# Mutating a minibinder against a bacterial DUF985 protein

The target is a bacterial protein containing DUF985, a domain of unknown function.

Target sequence: MKPNNLIEHTEGGRFQEVFRSVERITRADGVGRSALTHIYFSLNKGEVSRFHKVQADEVWNLYQGTGLYLYIWDGSESVVEKIELSAASGAFCYVVPAGYWQAAQPMGKKVLVGCSVGPGFEFEDFELIDPASAIAEGLQAKDPSMTKFIV

The binder is a helical miniprotein of 91 residues.

Starting sequence: DDLSEEEKEELREMVKEIMEELEEEEPELYEKYFDMGESGFNNLGLFIQFKADKRFRKKFKGKLSEKQKKQMKEIVKELYLEYVREYRRRR

Predicted starting complex, target first:
């Protein structure tokens, strides 16, 4: 499948669903989901994916471009972890655990990634960071460089 | 708690507006997804849900609960399929 039908994502960037498994699973909390979903996700130069979290594990896979920085945070007193995905570093994928805050930016140029979510993604699993929240204010106070991933 | 009948009706109008704006602003993309029929819902449905959520928060000054997001998803799906059927009849 080619990434010819990319559409705006609320976190920033653009996405296109590649796959949604017909296999159904039941999460530990009793909620039914597809076993797996996969998307193309793209960020143009100067764009960011804002901090968001998903109630499922998410795999980021670098497909094209110089690379991107992925920012991972459990929402606690810990610091935000910065992960480089690039051919230069030799790291092509990273797994964001369910419930972790995640954000991203391209290293400079447009980037194309694949994002797999298991159990499969539904809108109700998604939370975008609220700029007015205590968690957003606390993060910015600790690390002002994170502001661009909030506003 | 469940969406009120007023909130549901407002969401239906928001969804209709979003789909009509998409047709105007991104006509080639609109055609590609609606030509897919029901299978296009997996992608356009998420786009519509995100946009409707934002408009709902602005109008009603509040976030949708998980239960209300599920109700919104069913509204979006119903209207999406209705629009797909009408689009395909016009062709």
């Amino acid at each position: 499948m080619k990434p010819n039908n990319l559409i705006e994502h609320t976190e920033g960037g653009r996405f296109q669903e590649v796959f949604r498994s017909v296999e159904r699973i039941t999460r530990a909390d009793g909620v039914g989901r597809s076993a797996l979903t996969h998307i193309y996700f793209s960020l143009n130069k100067g764009e960011v994916s804002r901090f968001h979290k998903v109630q499922a594990d998410e795999v980021w896979n670098l497909y094209q471009g110089t690379g991107l920085y992925l920012y991972i945070w459990d929402g606690s007193e810990s610091v935000v972890e910065k992960i480089e995905l690039s051919a230069a570093s030799g790291a092509f994928c990273y797994v964001v655990p369910a419930g972790y805050w995640q954000a991203a930016q391209p290293m400079g140029k447009k980037v194309l990634v694949g994002c797999s979510v298991g159990p499969g993604f539904e809108f109700e699993d998604f939370e975008l960071i609220d700029p007015a929240s205590a968690i957003a204010e606390g993060l910015q106070a600790k690390d002002p460089s994170m502001t661009k991933f909030i506003v | 708690d469940d969406l009120s009948e007023e909130e549901k009706e407002e969401l239906r109008e928001m969804v209709k507006e979003i789909m009509e704006e998409l047709e105007e602003e991104e006509p080639e993309l609109y055609e590609k997804y609606f030509d897919m029929g029901e299978s296009g819902f997996n992608n356009l449905g998420l786009f519509i849900q995100f946009k409707a959520d934002k408009r709902f928060r602005k109008k009603f000054k509040g976030k949708l609960s998980e239960k209300q997001k599920k109700q919104m998803k069913e509204i979006v799906k119903e209207l999406y399929l209705e629009y797909v059927r009408e689009y395909r009849r016009r062709r």

The site combines the target's N-terminal loops and strands with a later stretch around a short helix. It offers hydrophobic side chains, including Ile7, Phe15, Phe121 and Phe123, alongside the acidic Glu8, Glu17, Glu122 and Glu124.

All structures and binding changes here are computed predictions, not laboratory measurements. Each mutant is made from, and compared with, the best design so far, called the incumbent.

1. Verdict on Lys69Tyr/Lys73Arg? Result: strongly detrimental to predicted binding. In binder helix 4, Lys69 lies against target Phe123 and Glu124 and hydrogen-bonds to the Phe126 backbone, while binder Lys73 forms salt bridges with target Glu122 and Glu124. Tyrosine removes a positive charge, and arginine reshapes the other. The mutant cannot be placed reliably on the target, and this pair alone cannot show which mutation is responsible. The starting design remains the incumbent.

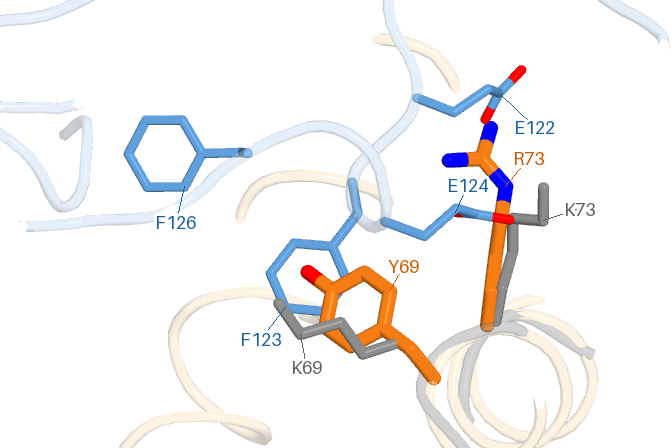
Lys69Tyr/Lys73Arg is overlaid on the incumbent's pose near target Glu122, Phe123, Glu124 and Phe126, with old side chains gray, new ones orange and target residues blue. Throughout, dashed lines are the polar contacts of just the one model drawn; a bond that most other predictions lack is treated as absent in the text.

2. Does Phe50Met leave binding unchanged? Result: no, predicted binding goes down sharply. Phe50, in binder helix 3, nestles among target His9, Thr10, Phe121, Phe123 and Phe126. Methionine is also hydrophobic, but its flexible chain probably cannot stand in for a flat ring among these aromatic neighbors. No dependable bound arrangement emerges, and the mutation is dropped.

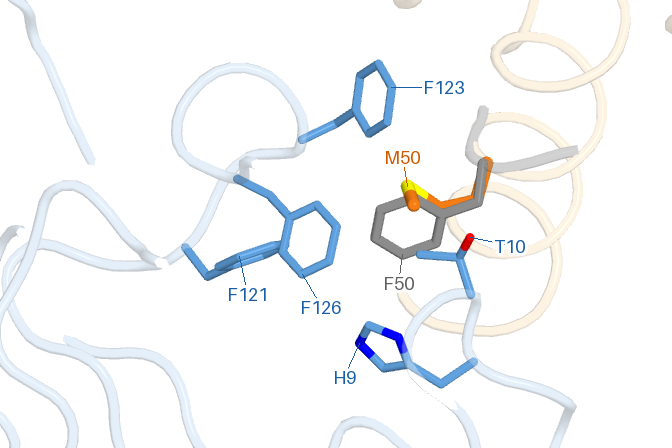
Phe50Met is overlaid on the incumbent's pose among target His9, Thr10, Phe121, Phe123 and Phe126.

3. Is Glu66Lys/Tyr87Arg an upgrade over the incumbent? Result: no, it is predicted to be a sideways move. In binder helix 4, Lys66 keeps the glutamate's hydrogen bond to target Gln55, adds a salt bridge to Asp29 and touches Glu124, but sits near the positive Arg27. Binder position 87 has no consistent target contact either way. Elsewhere, binder Lys32 gains a hydrogen bond to target Asn5, while some packing against Ile7, Gln16 and Phe121 disappears. Gains and losses may cancel, and neither mutation is kept.

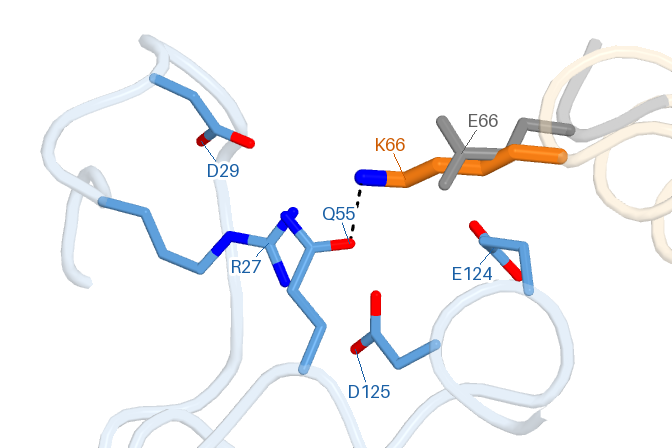
Glu66Lys is shown with target Arg27, Asp29, Gln55, Glu124 and Asp125.

4. Is binding preserved, improved, or reduced following Asp53Gly/Lys73Arg? Result: greatly reduced, in the prediction. Asp53 in binder helix 3 rests against target Phe123; glycine removes that side chain and may loosen the helix. Binder Arg73 could also fit target Glu122 and Glu124 less well than lysine does. The mutant's placement is uncertain and the effects cannot be separated, so the incumbent stands.

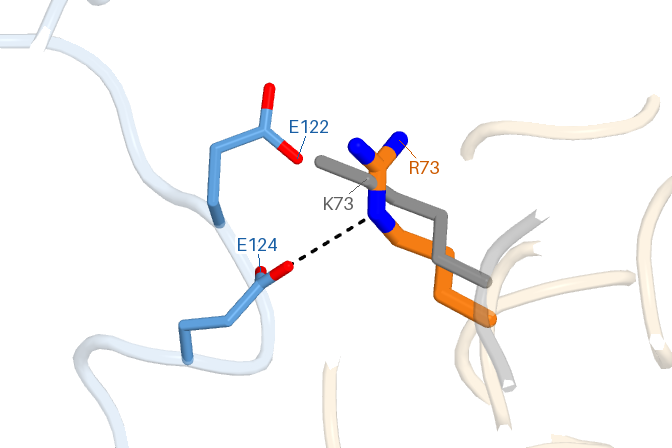
Lys73Arg is shown beside target Glu122 and Glu124.

5. Does Lys69Tyr alone leave affinity intact? Result: no, predicted affinity drops steeply. With binder Lys73 untouched, there is still no convincing complex, so this mutation is damaging by itself and is discarded. A bulky, neutral ring probably cannot both lie along target Phe123 and Glu124 and reach the Phe126 backbone as lysine does.

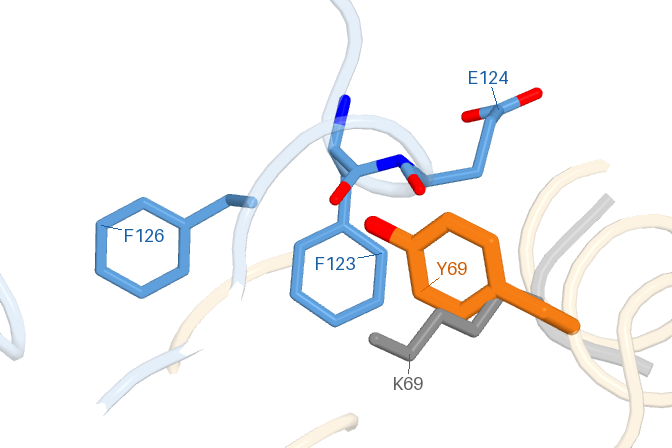
Lys69Tyr is superimposed on the incumbent's pose beside target Phe123, Glu124 and Phe126.

6. What happens to binding in the Phe47Met mutant? Result: it likely goes down a long way. Phe47 in binder helix 3 covers target Ile7 and Glu8, whereas the methionine version has no trustworthy fit. As at binder position 50, hydrophobic character alone seems insufficient, and the ring's broad, rigid face may be what counts. Phe47 stays.

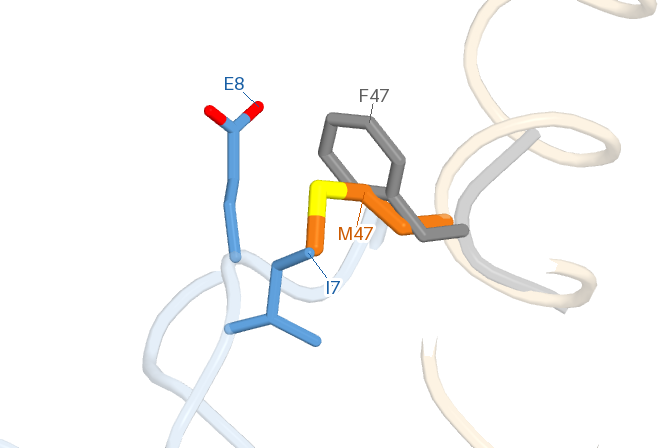
Phe47Met is overlaid on the incumbent's pose next to target Ile7 and Glu8.

7. Verdict on Lys51Trp? Result: predicted to be highly detrimental. Lys51 in binder helix 3 makes a salt bridge with target Glu8. Tryptophan cannot supply that charge and is much bulkier, either of which could explain why the mutant finds no clear position on the target. It is set aside.

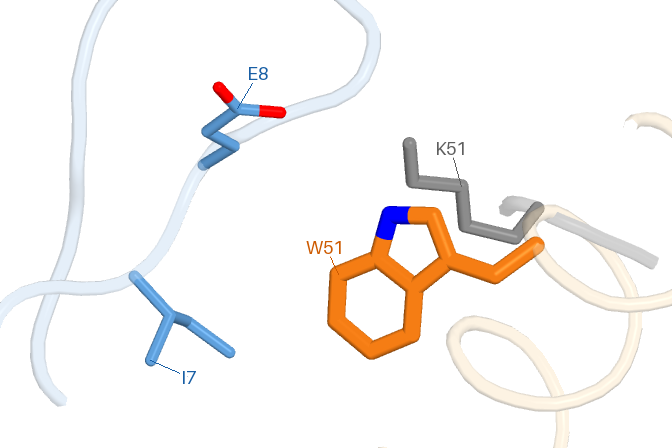
Lys51Trp is shown with target Ile7 and Glu8.

8. Does Tyr33Met/Asn43Phe leave binding unchanged? Result: no, computed binding falls heavily. Tyr33 in binder helix 2 touches target Asn5 and hydrogen-bonds to its backbone. Asn43 in binder helix 3 lies along target Phe15, Gln16 and Glu17, bonding to the Glu17 backbone. Both replacements remove polar groups that probably help align the partners, but without a reliable complex or separate mutants, neither can be singled out. Both are dropped.

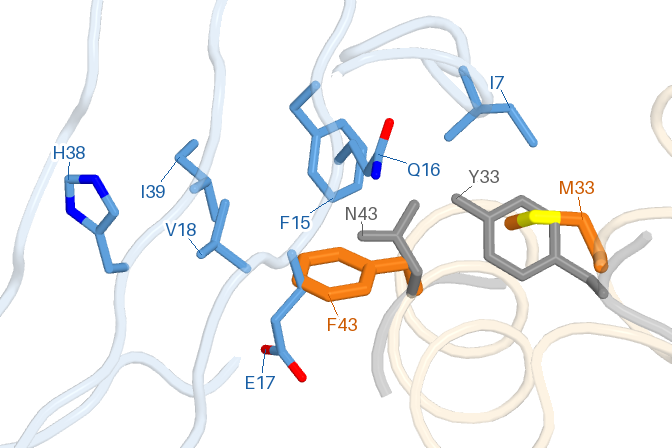
Tyr33Met/Asn43Phe is overlaid on the incumbent's pose, with target residues including Ile7, Phe15, Gln16 and Glu17.

9. Is Lys32Phe/Phe50Val an upgrade over the incumbent? Result: no, it is a large predicted downgrade. Lys32 in binder helix 2 leans on target Asn5, while binder Phe50 occupies the aromatic patch around target Phe123. The new contacts cannot be read with confidence. Short, branched valine is a plausible culprit given Phe50Met, although this pair does not isolate it. The incumbent is unchanged.

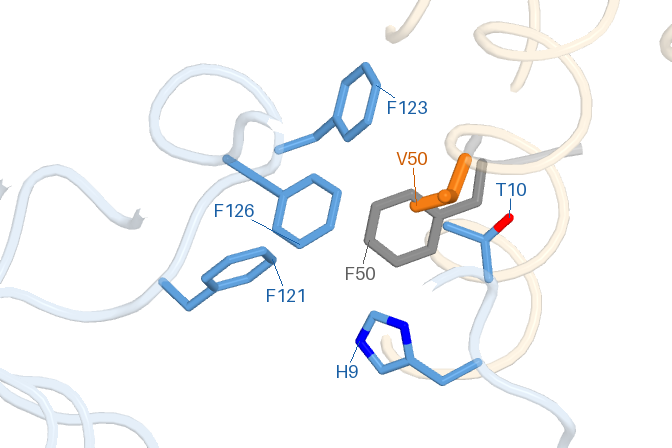
Phe50Val is shown among target His9, Thr10, Phe121, Phe123 and Phe126.

10. Is binding preserved, improved, or reduced following Lys32Arg/Lys69Thr? Result: predicted binding is much reduced. Arginine retains the binder's charge near target Asn5, but threonine is neutral and probably too short to reproduce lysine's contacts with target Phe123, Glu124 and Phe126. That reading agrees with Lys69Tyr, though the bound arrangement is unresolved and Arg32 could contribute. Neither is carried forward.

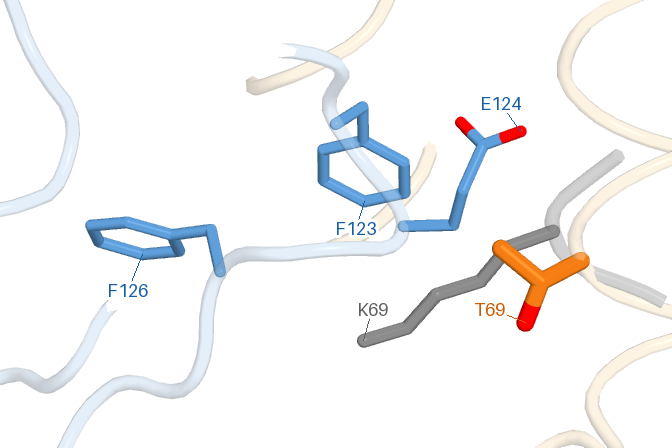
Lys69Thr is superimposed on the incumbent's pose near target Phe123, Glu124 and Phe126.

11. Does Lys51Arg leave affinity intact? Result: no, predicted affinity drops, though less severely than with tryptophan. Arginine could in principle preserve the binder's salt bridge to target Glu8, yet no well-defined complex appears. Charge may therefore be only part of the requirement, with the size and shape of lysine's tip also mattering. Lys51 stays.

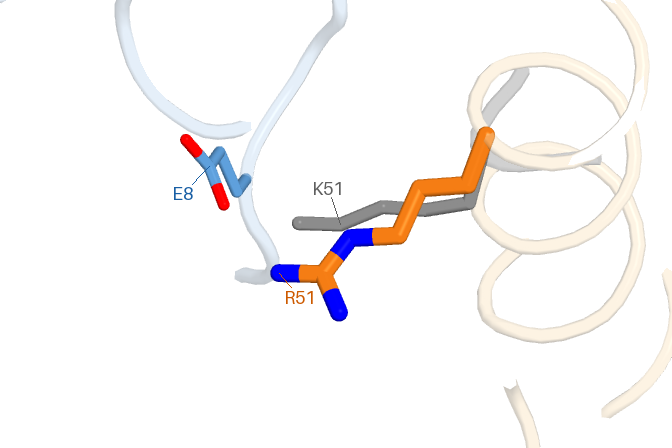
Lys51Arg is shown beside target Glu8.

12. What happens to binding in the Lys63Leu/Lys70His mutant? Result: it likely goes far down. Lys63, in a binder loop, has no persistent target contact, and Lys70 in helix 4 only grazes target Glu124. These contacts do not explain the loss, and the mutant cannot be positioned with certainty. Removing positive charge near an acidic surface is one possible cause. Both lysines are retained.

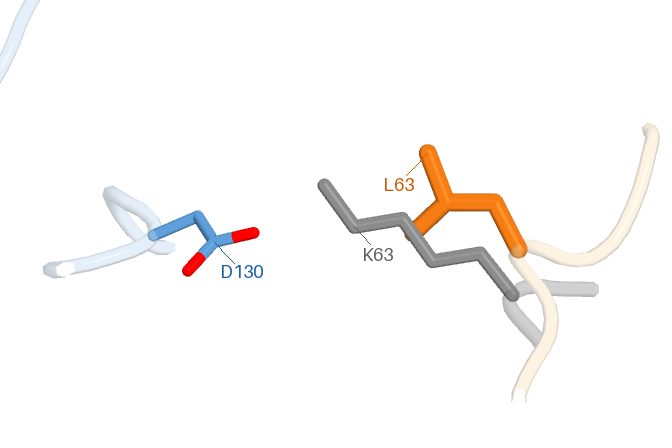
Lys63Leu is overlaid on the incumbent's pose with target Asp130.

13. Verdict on Phe50Trp? Result: strongly detrimental, as modelled. Tryptophan keeps binder position 50 aromatic, but gives no dependable fit against target His9, Thr10 and the nearby phenylalanines. Its larger ring system may not suit the space. Together with the methionine and valine mutants, this suggests a preference for phenylalanine's particular shape, and the incumbent holds.

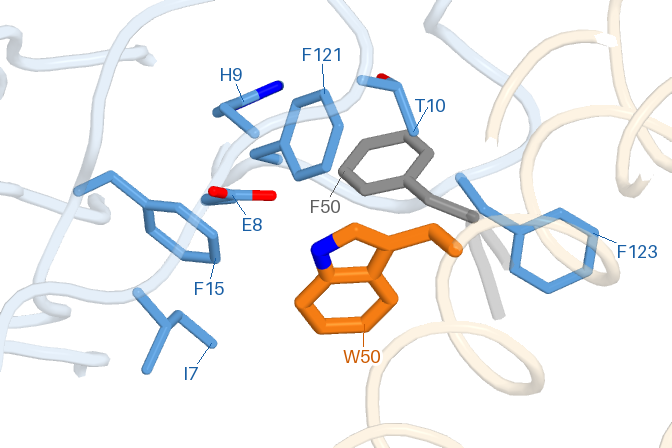
Phe50Trp is shown with target residues including His9, Thr10, Phe15, Phe121 and Phe123.

14. Does Leu46Tyr/Glu66Met leave binding unchanged? Result: yes, predicted binding is about the same. In binder helix 3, Tyr46 keeps leucine's packing against target Phe15, Phe121 and Phe123, and adds hydrogen bonds to Arg20, Glu122 and the Phe121 backbone. Binder Met66 trades the hydrogen bond to target Gln55 for contact with Glu124, and binder Asn43 loses touch with target Phe15. The new bonds may merely repay the cost of taking polar groups out of water, or the mutations may offset each other. Neither is kept.

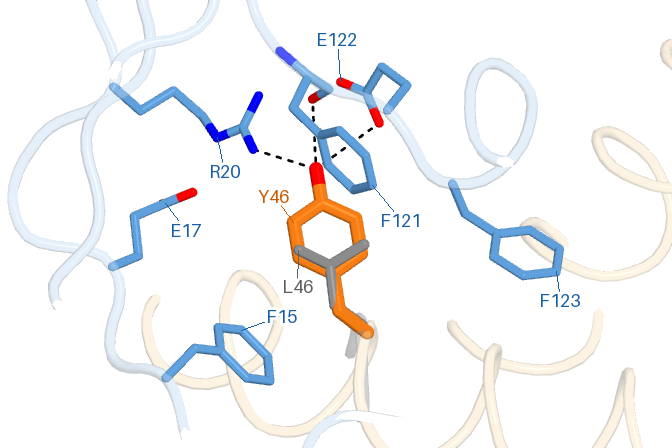
Leu46Tyr is shown with target Phe15, Glu17, Arg20, Phe121, Glu122 and Phe123.

15. Is Gln49Met/Glu66Arg an upgrade over the incumbent? Result: yes, it is a large predicted upgrade. In binder helix 3, Met49 meets target Phe123 as glutamine did, but offers the ring a less polar partner. Binder Arg66 gives up the hydrogen bond to target Gln55, forms a salt bridge with Asp29 and lies against Glu124, despite the nearby positive Arg27. Binder Leu22 and Phe50 lose contact with target Ile7 and Phe121, respectively. Lysine at position 66 also reached Asp29 without an overall gain, so that bridge alone seems an incomplete explanation. Methionine, arginine's shape or both may matter, and the double mutant becomes the incumbent.

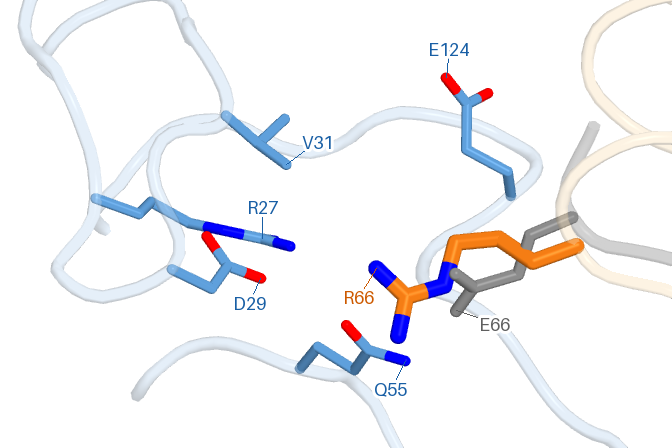
Glu66Arg is shown with target Arg27, Asp29, Val31, Gln55 and Glu124.

16. Is binding preserved, improved, or reduced following Lys32Phe? Result: predicted binding is improved. In the incumbent, Lys32 of binder helix 2 hydrogen-bonds to target Asn5, and phenylalanine packs against that residue instead. A ring covering this loop may be worth more than a hydrogen bond from a flexible lysine. The outcome also points to valine as the problem in Lys32Phe/Phe50Val, although the background differs. This mutant becomes the incumbent.

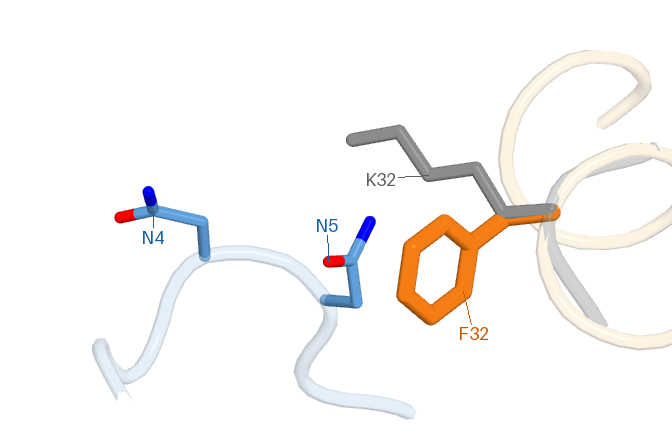
Lys32Phe is shown beside target Asn4 and Asn5.

The best design overall is Lys32Phe/Gln49Met/Glu66Arg, with a confidently modelled interface and far better predicted binding than the start.

Final sequence: DDLSEEEKEELREMVKEIMEELEEEEPELYEFYFDMGESGFNNLGLFIMFKADKRFRKKFKGKLSRKQKKQMKEIVKELYLEYVREYRRRR

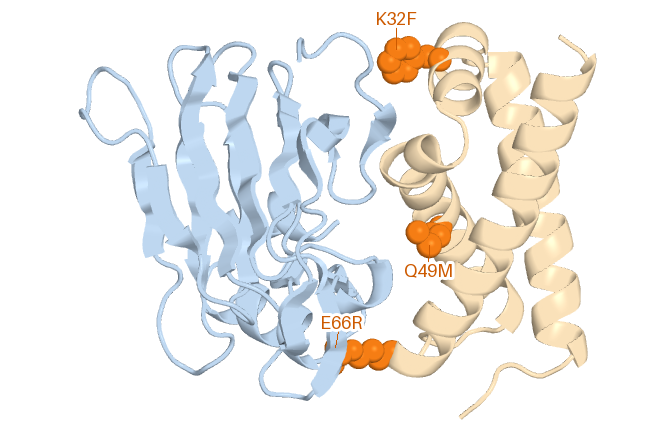
The final complex is shown with the target pale blue, the binder pale orange and the Lys32Phe/Gln49Met/Glu66Arg side chains as orange spheres.

What does this target want from a binder? The predictions favor a hydrophobic face on binder helix 3, with Phe47 against target Ile7 and Glu8 and binder Phe50 in the aromatic patch. Binder Leu46, Met49, Asp53 and Met72 help surround target Phe123, and tyrosine appears tolerable at position 46, at least alongside Met66. On binder helix 2, phenylalanine at position 32 is favored against target Asn5, while binder Tyr33 and Asn43 supply hydrogen bonds to the target's backbone.

Around that face, the predictions favor long, positive side chains. In the final model, binder Lys51 pairs with target Glu8, Lys63 with target Glu127, and Lys73 with target Glu122 and Glu124, while binder Lys69 reaches the target's Phe126 backbone. Binder Arg66, favored together with Met49, now bridges to target Asp29 and Asp125 and hydrogen-bonds to Gln55, though it sits near Arg27 and Arg33.

The predictions argue against methionine at binder positions 47 and 50, tryptophan at 50 and 51, tyrosine at 69, and even arginine at 51. Mutations at 33, 43, 53, 63, 70 and 73 were tried only in pairs that fared poorly, so they call for caution without proving any one residue essential.